# Side-chain substitutions in a minibinder against a bacterial universal stress protein

This site on a bacterial universal stress protein posed a mixed chemical problem. A binder had to satisfy the backbone hydrogen bonds of a strand edge while accommodating nonpolar side chains and charged loops around it.

Target sequence: MYSKILVPLDGSTRAETILPHALSLATKYQAKLLLLQVVEPVVAMVTPYDMVPYVDNEAAERQLQEARSYLASKEGEVRGQGINVKTIVESGPVVTAILDVAEREKADLIAMASHGRTGLSRVFYGSVAAGILHKADRPLLLIRASD

Starting minibinder: SEEEREKVEKKIIKAMKEFLKTGEVEIENKKGNKFLMKLKPKSDDPEERKRNKEKALKVIKEILENQ

Predicted starting complex, target first:
């Protein structure tokens, strides 16, 4: 029986295609949804004359605030359907962050779209989905987002 | 209908067999959405591996029955 379903999202409609199905599963099993957005570290702008990377703290904070706001909106939608939900914003490499959160939160299913923001990739799966497919040690449900 | 129910049951059994054989299966729900269910056996705990398999089979059934 599932108790926690991890749902990685990135703000795109493509990534959100998993949501109706994750909601249906959560309803059937009375499971909690964990809505996760991973924000990547803000990389310093590189100019021809600036070879030293730096962190733009204002951009990083704005990015985190946007992720929190996005997930709060989705949380409200999920709670409106009577589903137990938690939102999580993580920073770091996306595949590692998803797997670390799944382990930390004891998620027993990862449910996500096969493509998200990077759907311009020529592979059958976006780079995140491919990384999760290779490394995940728990059930993984992918929906084909391009249909 | 009873015929439709039998067709769905056959689909479920076929999908479960393929999943148990290869650790993955592609399935399509009634609305035409296509899914991949995958589980790689990485856990050293035999009971956790068994539980994960059983959970994956339940999701396959749910996708084919009700979604």
């Amino acid at each position: 029986m599932y108790s926690k379903i991890l749902v990685p999202l990135d703000g795109s409609t493509r990534a959100e295609t998993i949501l109706p199905h994750a909601l249906s599963l959560a309803t059937k099993y009375q499971a909690k949804l964990l809505l996760l957005q991973v924000v990547e570290p803000v990389v310093a702008m590189v100019t021809p004359y600036d070879m030293v990377p730096y962190v733009d703290n204002e951009a990083a904070e704005r990015q985190l605030q946007e992720a929190r706001s996005y997930l709060a909106s989705k949380e409200g939608e999920v709670r409106g359907q009577g589903i137990n939900v938690k939102t999580i914003v993580e920073s770091g490499p996306v595949v590692t962050a998803i797997l670390d959160v799944a382990e930390r939160e004891k998620a027993d299913l990862i449910a996500m779209a096969s493509h998200g923001r990077t759907g311009l990739s020529r592979v059958f799966y976006g780079s995140v989905a491919a990384g999760i497919l290779h490394k995940a040690d728990r059930p993984l449900l992918l929906i084909r987002a391009s249909d | 209908s009873e015929e439709e129910r039998e067709k769905v049951e056959k689909k479920i059994i076929k999908a479960m067999k393929e999943f148990l054989k290869t650790g993955e299966v592609e399935i399509e729900n009634k609305k035409g959405n296509k899914f991949l269910m995958k589980l790689k056996p990485k856990s050293d705990d035999p009971e956790e591996r068994k539980r994960n398999k059983e959970k994956a089979l339940k999701v396959i059934k749910e996708i084919l029955e009700n979604q």

All structures and binding effects described here were computed rather than measured.

The binder's second strand paired with target residues Leu140 to Arg144, the following loop ran past the target's His134 to Pro139, and its second helix reached the target's Leu25 and Asp108. Each mutant was made from, and compared with, the best design so far, called the template.

## F35L

Binder Phe35, on the pairing strand, rested against the target's His21, Leu141 and Ile143. The predicted effect of leucine was strongly negative, and no reliable complex emerged. A smaller, branched side chain probably could not replace the flat ring.

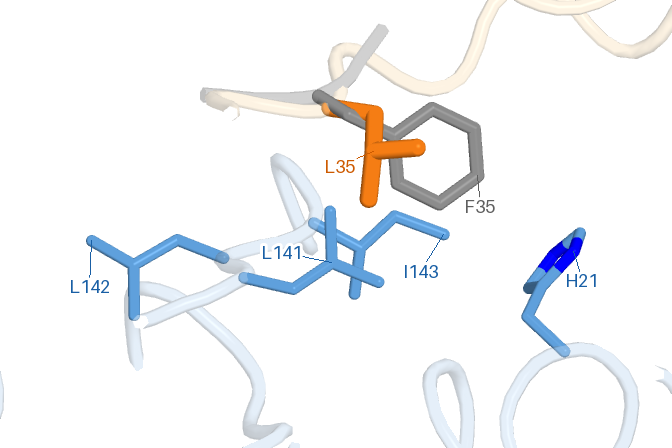
F35L overlaid on the template's pose (old side chain gray, new orange), with target His21, Leu141 and Ile143 in blue. In every panel, a dashed line is a polar contact in that particular model; the text follows the consensus of the predictions, so the two can differ.

## K34R, A56S and K58R

The binder's Lys34 paired its backbone with target Arg144, while helix residues Ala56 and Lys58 touched target Pro139 and Tyr29, respectively. Together the substitutions had a large negative predicted effect. The binding geometry became uncertain, and no single change could be blamed.

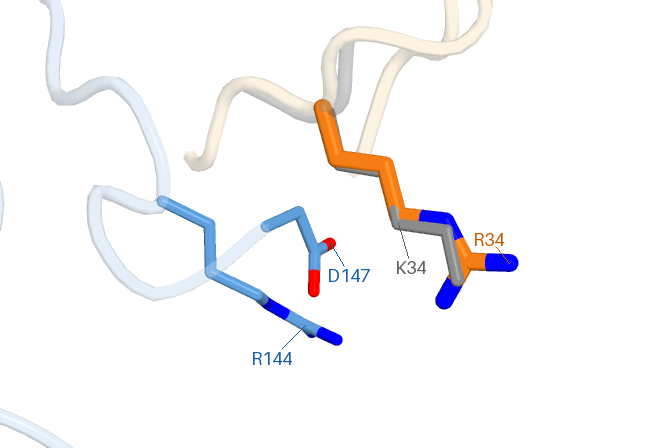
K34R superimposed on the template, near target Arg144 and Asp147.

## A56E

This mutant changed only binder Ala56, whose methyl group met target Pro139. Its predicted effect was sharply negative, with no dependable pose. A long, charged side chain probably suited this close, nonpolar contact poorly.

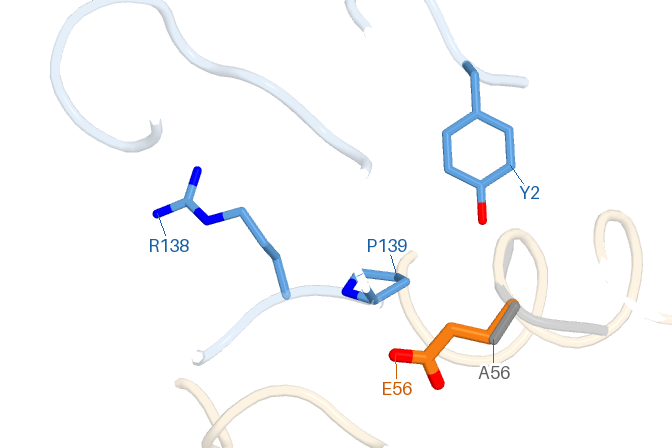
A56E in the template's pose, beside target Tyr2, Arg138 and Pro139.

## K40R

In the binder's loop, Lys40 lay against target His134. Arginine had a positive predicted effect and entered the template. It hydrogen-bonded to the His134 backbone and also touched target Lys135, although binder Glu62 lost contact with target Tyr29. Arginine's several hydrogen-bond donors may have helped it engage the target loop.

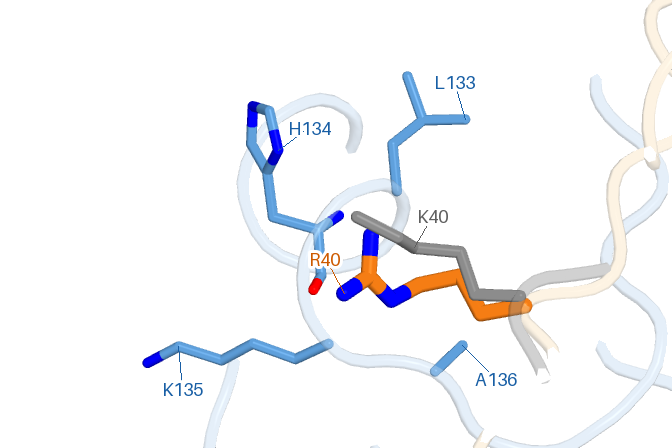
K40R beside target Leu133, His134, Lys135 and Ala136.

## F35M, L39H and K42I

Binder Phe35 touched target His21, Leu141 and Ile143; in the loop, Leu39 met target Arg138 and Pro139, and Lys42 met target Asp137. The prediction was strongly negative, and the binder could not be placed reliably. Loss of the ring was a plausible cause, though not isolated here.

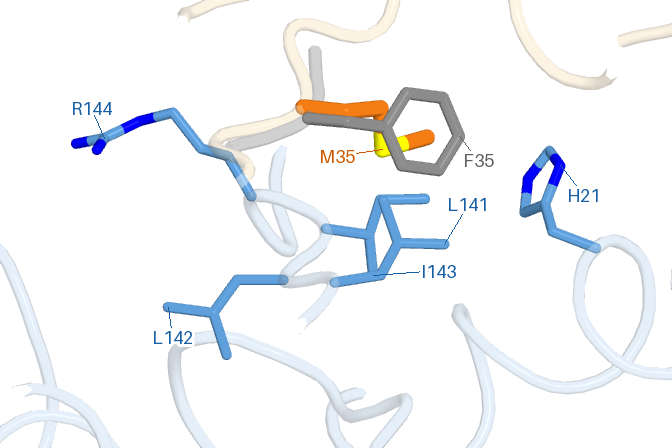
F35M overlaid on the template, near target His21, Leu141 and Ile143.

## N52R

Asn52, in the binder's second helix, contacted target Pro139. Substituting arginine produced a large negative predicted effect. No trustworthy structure resulted, but the longer side chain may have crowded the target loop.

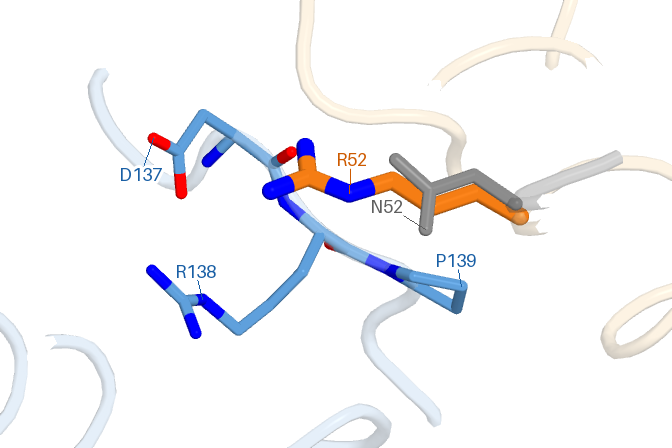
N52R in the template's pose, with target Asp137, Arg138 and Pro139.

## F35I, K38W and V59Y

Binder Phe35 and Val59 both touched target Leu141, with Val59 also meeting target Leu25. Binder Lys38 lay on target Leu133 and paired with the backbone of target Leu140. The combined predicted effect was heavily negative, leaving the pose unresolved. Removing one ring or adding bulk at the other two positions could each have disturbed packing.

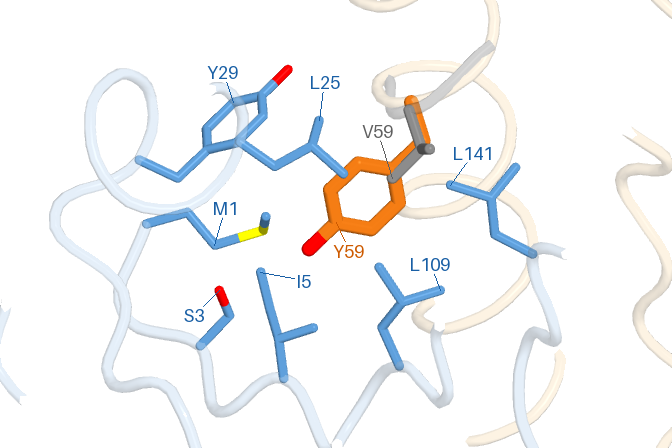
V59Y superimposed on the template, among target Leu25, Tyr29, Leu109 and Leu141.

## R40L, K42P and V59M

Binder Arg40 engaged target His134 and Lys135, Lys42 touched target Asp137, and Val59 met target Leu25 and Leu141. This mutant's predicted effect was strongly negative. Leu40 and Pro42 only grazed the target, and Met59 exchanged Leu141 for target Tyr2. Binder Leu39 lost target Arg138, and Ala56 lost target Pro139. These losses apparently outweighed gains such as a salt bridge from binder Glu26 to target Arg144.

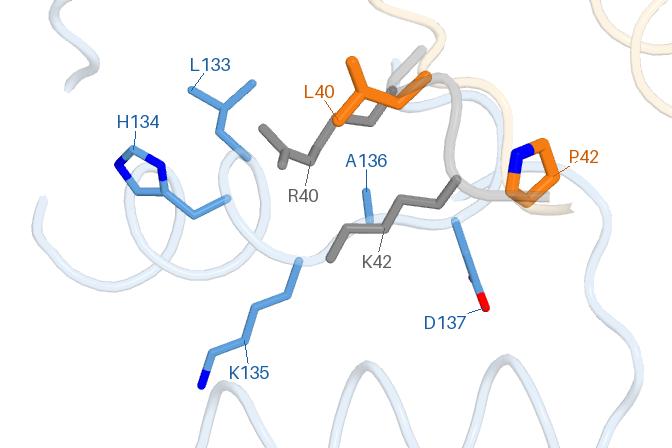
R40L and K42P alongside target residues Leu133 to Asp137.

## F35Y

Tyrosine added a hydroxyl to binder Phe35, amid the target's His21, Leu141 and Ile143. The predicted effect was severely negative, without a credible pose. Aromatic character alone seemed insufficient, perhaps because the hydroxyl lacked room or a partner.

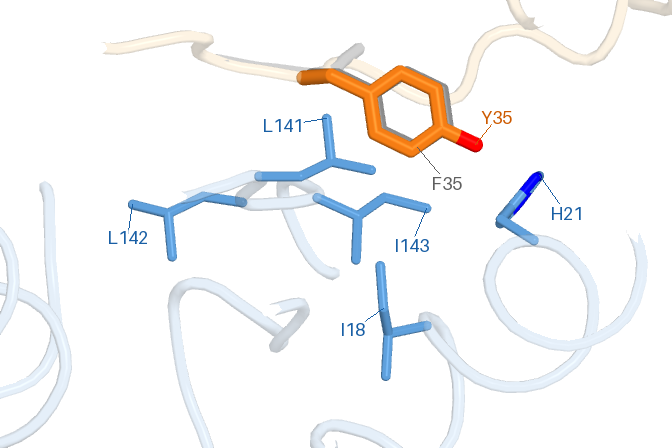
F35Y overlaid on the template, with target Ile18, His21, Leu141 and Ile143.

## N29T, K42L and E62N

Asn29, on the binder's first strand, brushed target His21. Binder Lys42 touched target Asp137, and Glu62 lay against target Leu25 and Lys28. A large negative effect was predicted, and the arrangement became uncertain. Removing two charges near oppositely charged target residues may have contributed.

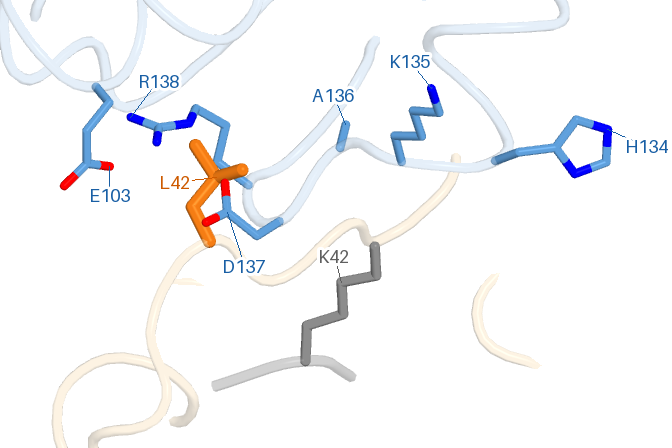
K42L in the template's pose, near target His134, Lys135 and Asp137.

## K38L

On the pairing strand, binder Lys38 contacted target Leu133 and shared a backbone hydrogen bond with target Leu140. The predicted effect was positive, and this mutant became the template. Leucine kept both interactions and probably suited these nonpolar neighbors better than a charged residue. Nearby, binder Lys42 took over the hydrogen bond to target His134 from Arg40 and gained contact with target Lys135.

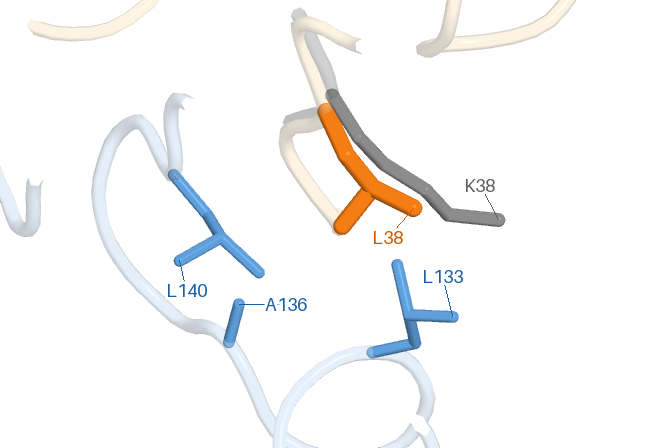
K38L beside target Leu133, Ala136 and Leu140.

## N29L

Binder Asn29 made only a glancing contact with target His21. Leucine's predicted effect was strongly negative, and no reliable pose remained. So slight a contact did not explain the result.

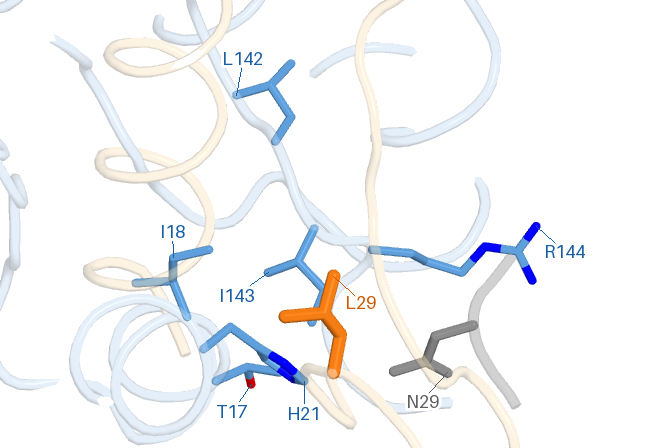
N29L superimposed on the template, near target Thr17, Ile18 and His21.

## M37D

Binder Met37, on the pairing strand, covered target Pro139 and Leu141. With aspartate, the prediction turned sharply negative and the binder's placement was unclear. Burying a short, charged side chain against nonpolar groups was probably costly.

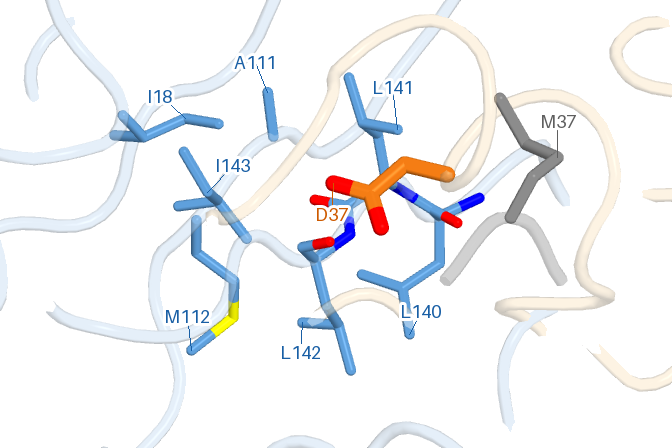
M37D overlaid on the template, beside target Leu140, Leu141 and Leu142.

## N33H, L38V and K55I

Binder Asn33 touched target Ile143, Leu38 rested on target Leu133, and Lys55 in the helix formed a salt bridge with target Asp108. The predicted effect was positive, so all three substitutions were carried forward.

His33 now met target His21, Val38 added packing against target Leu140, and Ile55 contacted target Tyr2, Asp108 and Pro139. Binder Arg51 supplied a replacement salt bridge to Asp108. Broader nonpolar contact with the charge still paired may explain the gain, but individual contributions could not be separated.

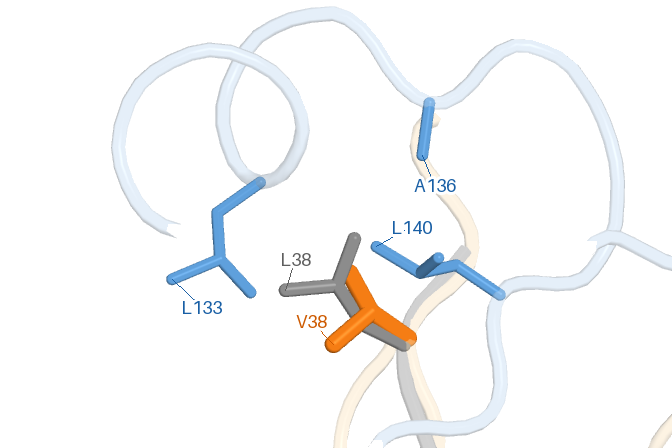
L38V with target Leu133, Ala136 and Leu140.

## K34E, I55V and Q67S

Binder Lys34 paired with target Arg144, Ile55 touched target Tyr2, Asp108 and Pro139, and the terminal Gln67 hydrogen-bonded to target His21 and Ser24. The predicted effect was strongly negative, with no convincing complex. Shortening two side chains may have cost contacts, even though glutamate offered a charge complementary to Arg144.

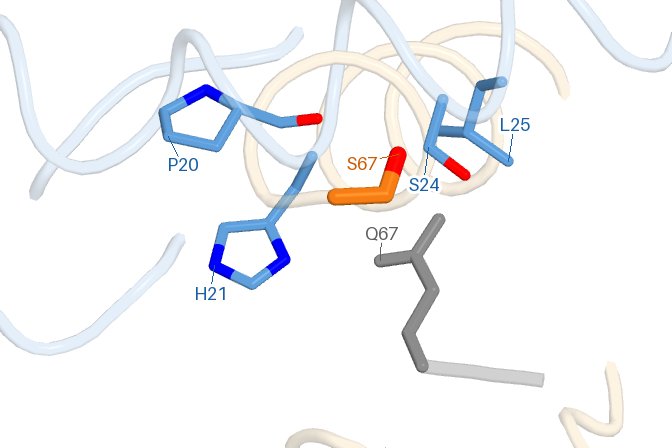
Q67S in the template's pose, near target Pro20, His21, Ser24 and Leu25.

## K42R

Binder Lys42 hydrogen-bonded to the backbone of target His134 and touched target Lys135 and Asp137. The predicted effect was about neutral, and the template kept lysine. Arginine preserved the charge, the hydrogen bond and the Asp137 contact, which perhaps sufficed, although binder Met37 lost target Pro139 and Arg40 lost a backbone bond to target Ala136.

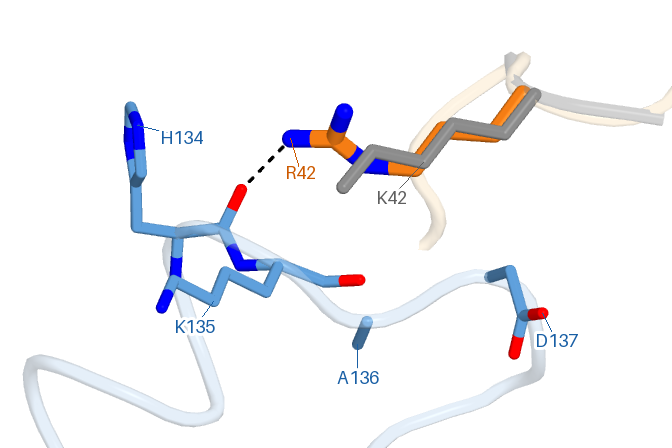
K42R alongside target residues His134 to Asp137.

## K58R

In the binder's helix, Lys58 now only skimmed target Met1 and Tyr29. Arginine left the prediction essentially unchanged and was not retained. It lay more fully against Tyr29, suggesting that this contact added little.

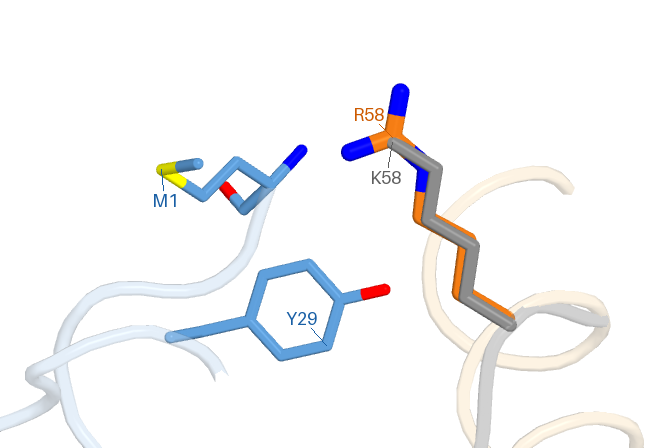
K58R beside target Met1 and Tyr29.

## The final design and the target's preferences

The best design combined N33H, K38V (by way of leucine), K40R and K55I. Relative to the start, the predicted effect was strongly positive, and the interface was modelled with confidence.

Final sequence: SEEEREKVEKKIIKAMKEFLKTGEVEIENKKGHKFLMVLRPKSDDPEERKRNKEIALKVIKEILENQ

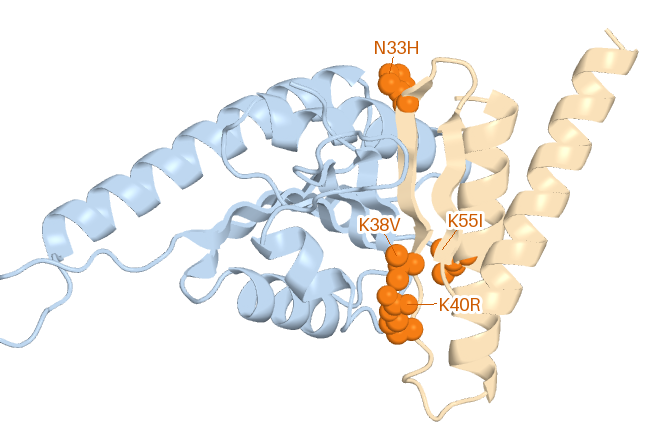
The final complex, with the target pale blue, the binder pale orange and side chains that differ from the start as orange spheres.

The predictions favored a binder strand whose backbone at positions 34, 36 and 38 paired with target Arg144, Leu142 and Leu140. Along it, they favored phenylalanine at 35, nonpolar methionine at 37 and an aliphatic residue at 38. In the binder's loop, arginine was preferred to lysine at 40, while either served at 42 to reach the target's backbone. The best helix placed compact Asn52 and Ala56 against target Pro139, and nonpolar Ile55 and Val59 against target Tyr2, with Arg51 pairing with target Asp108.

The predictions argued against leucine or tyrosine at binder position 35, acidic residues at 37 or 56, arginine at 52 and leucine at 29. Removing the loop's positive charges also looked unfavorable, although it was only tested alongside other substitutions.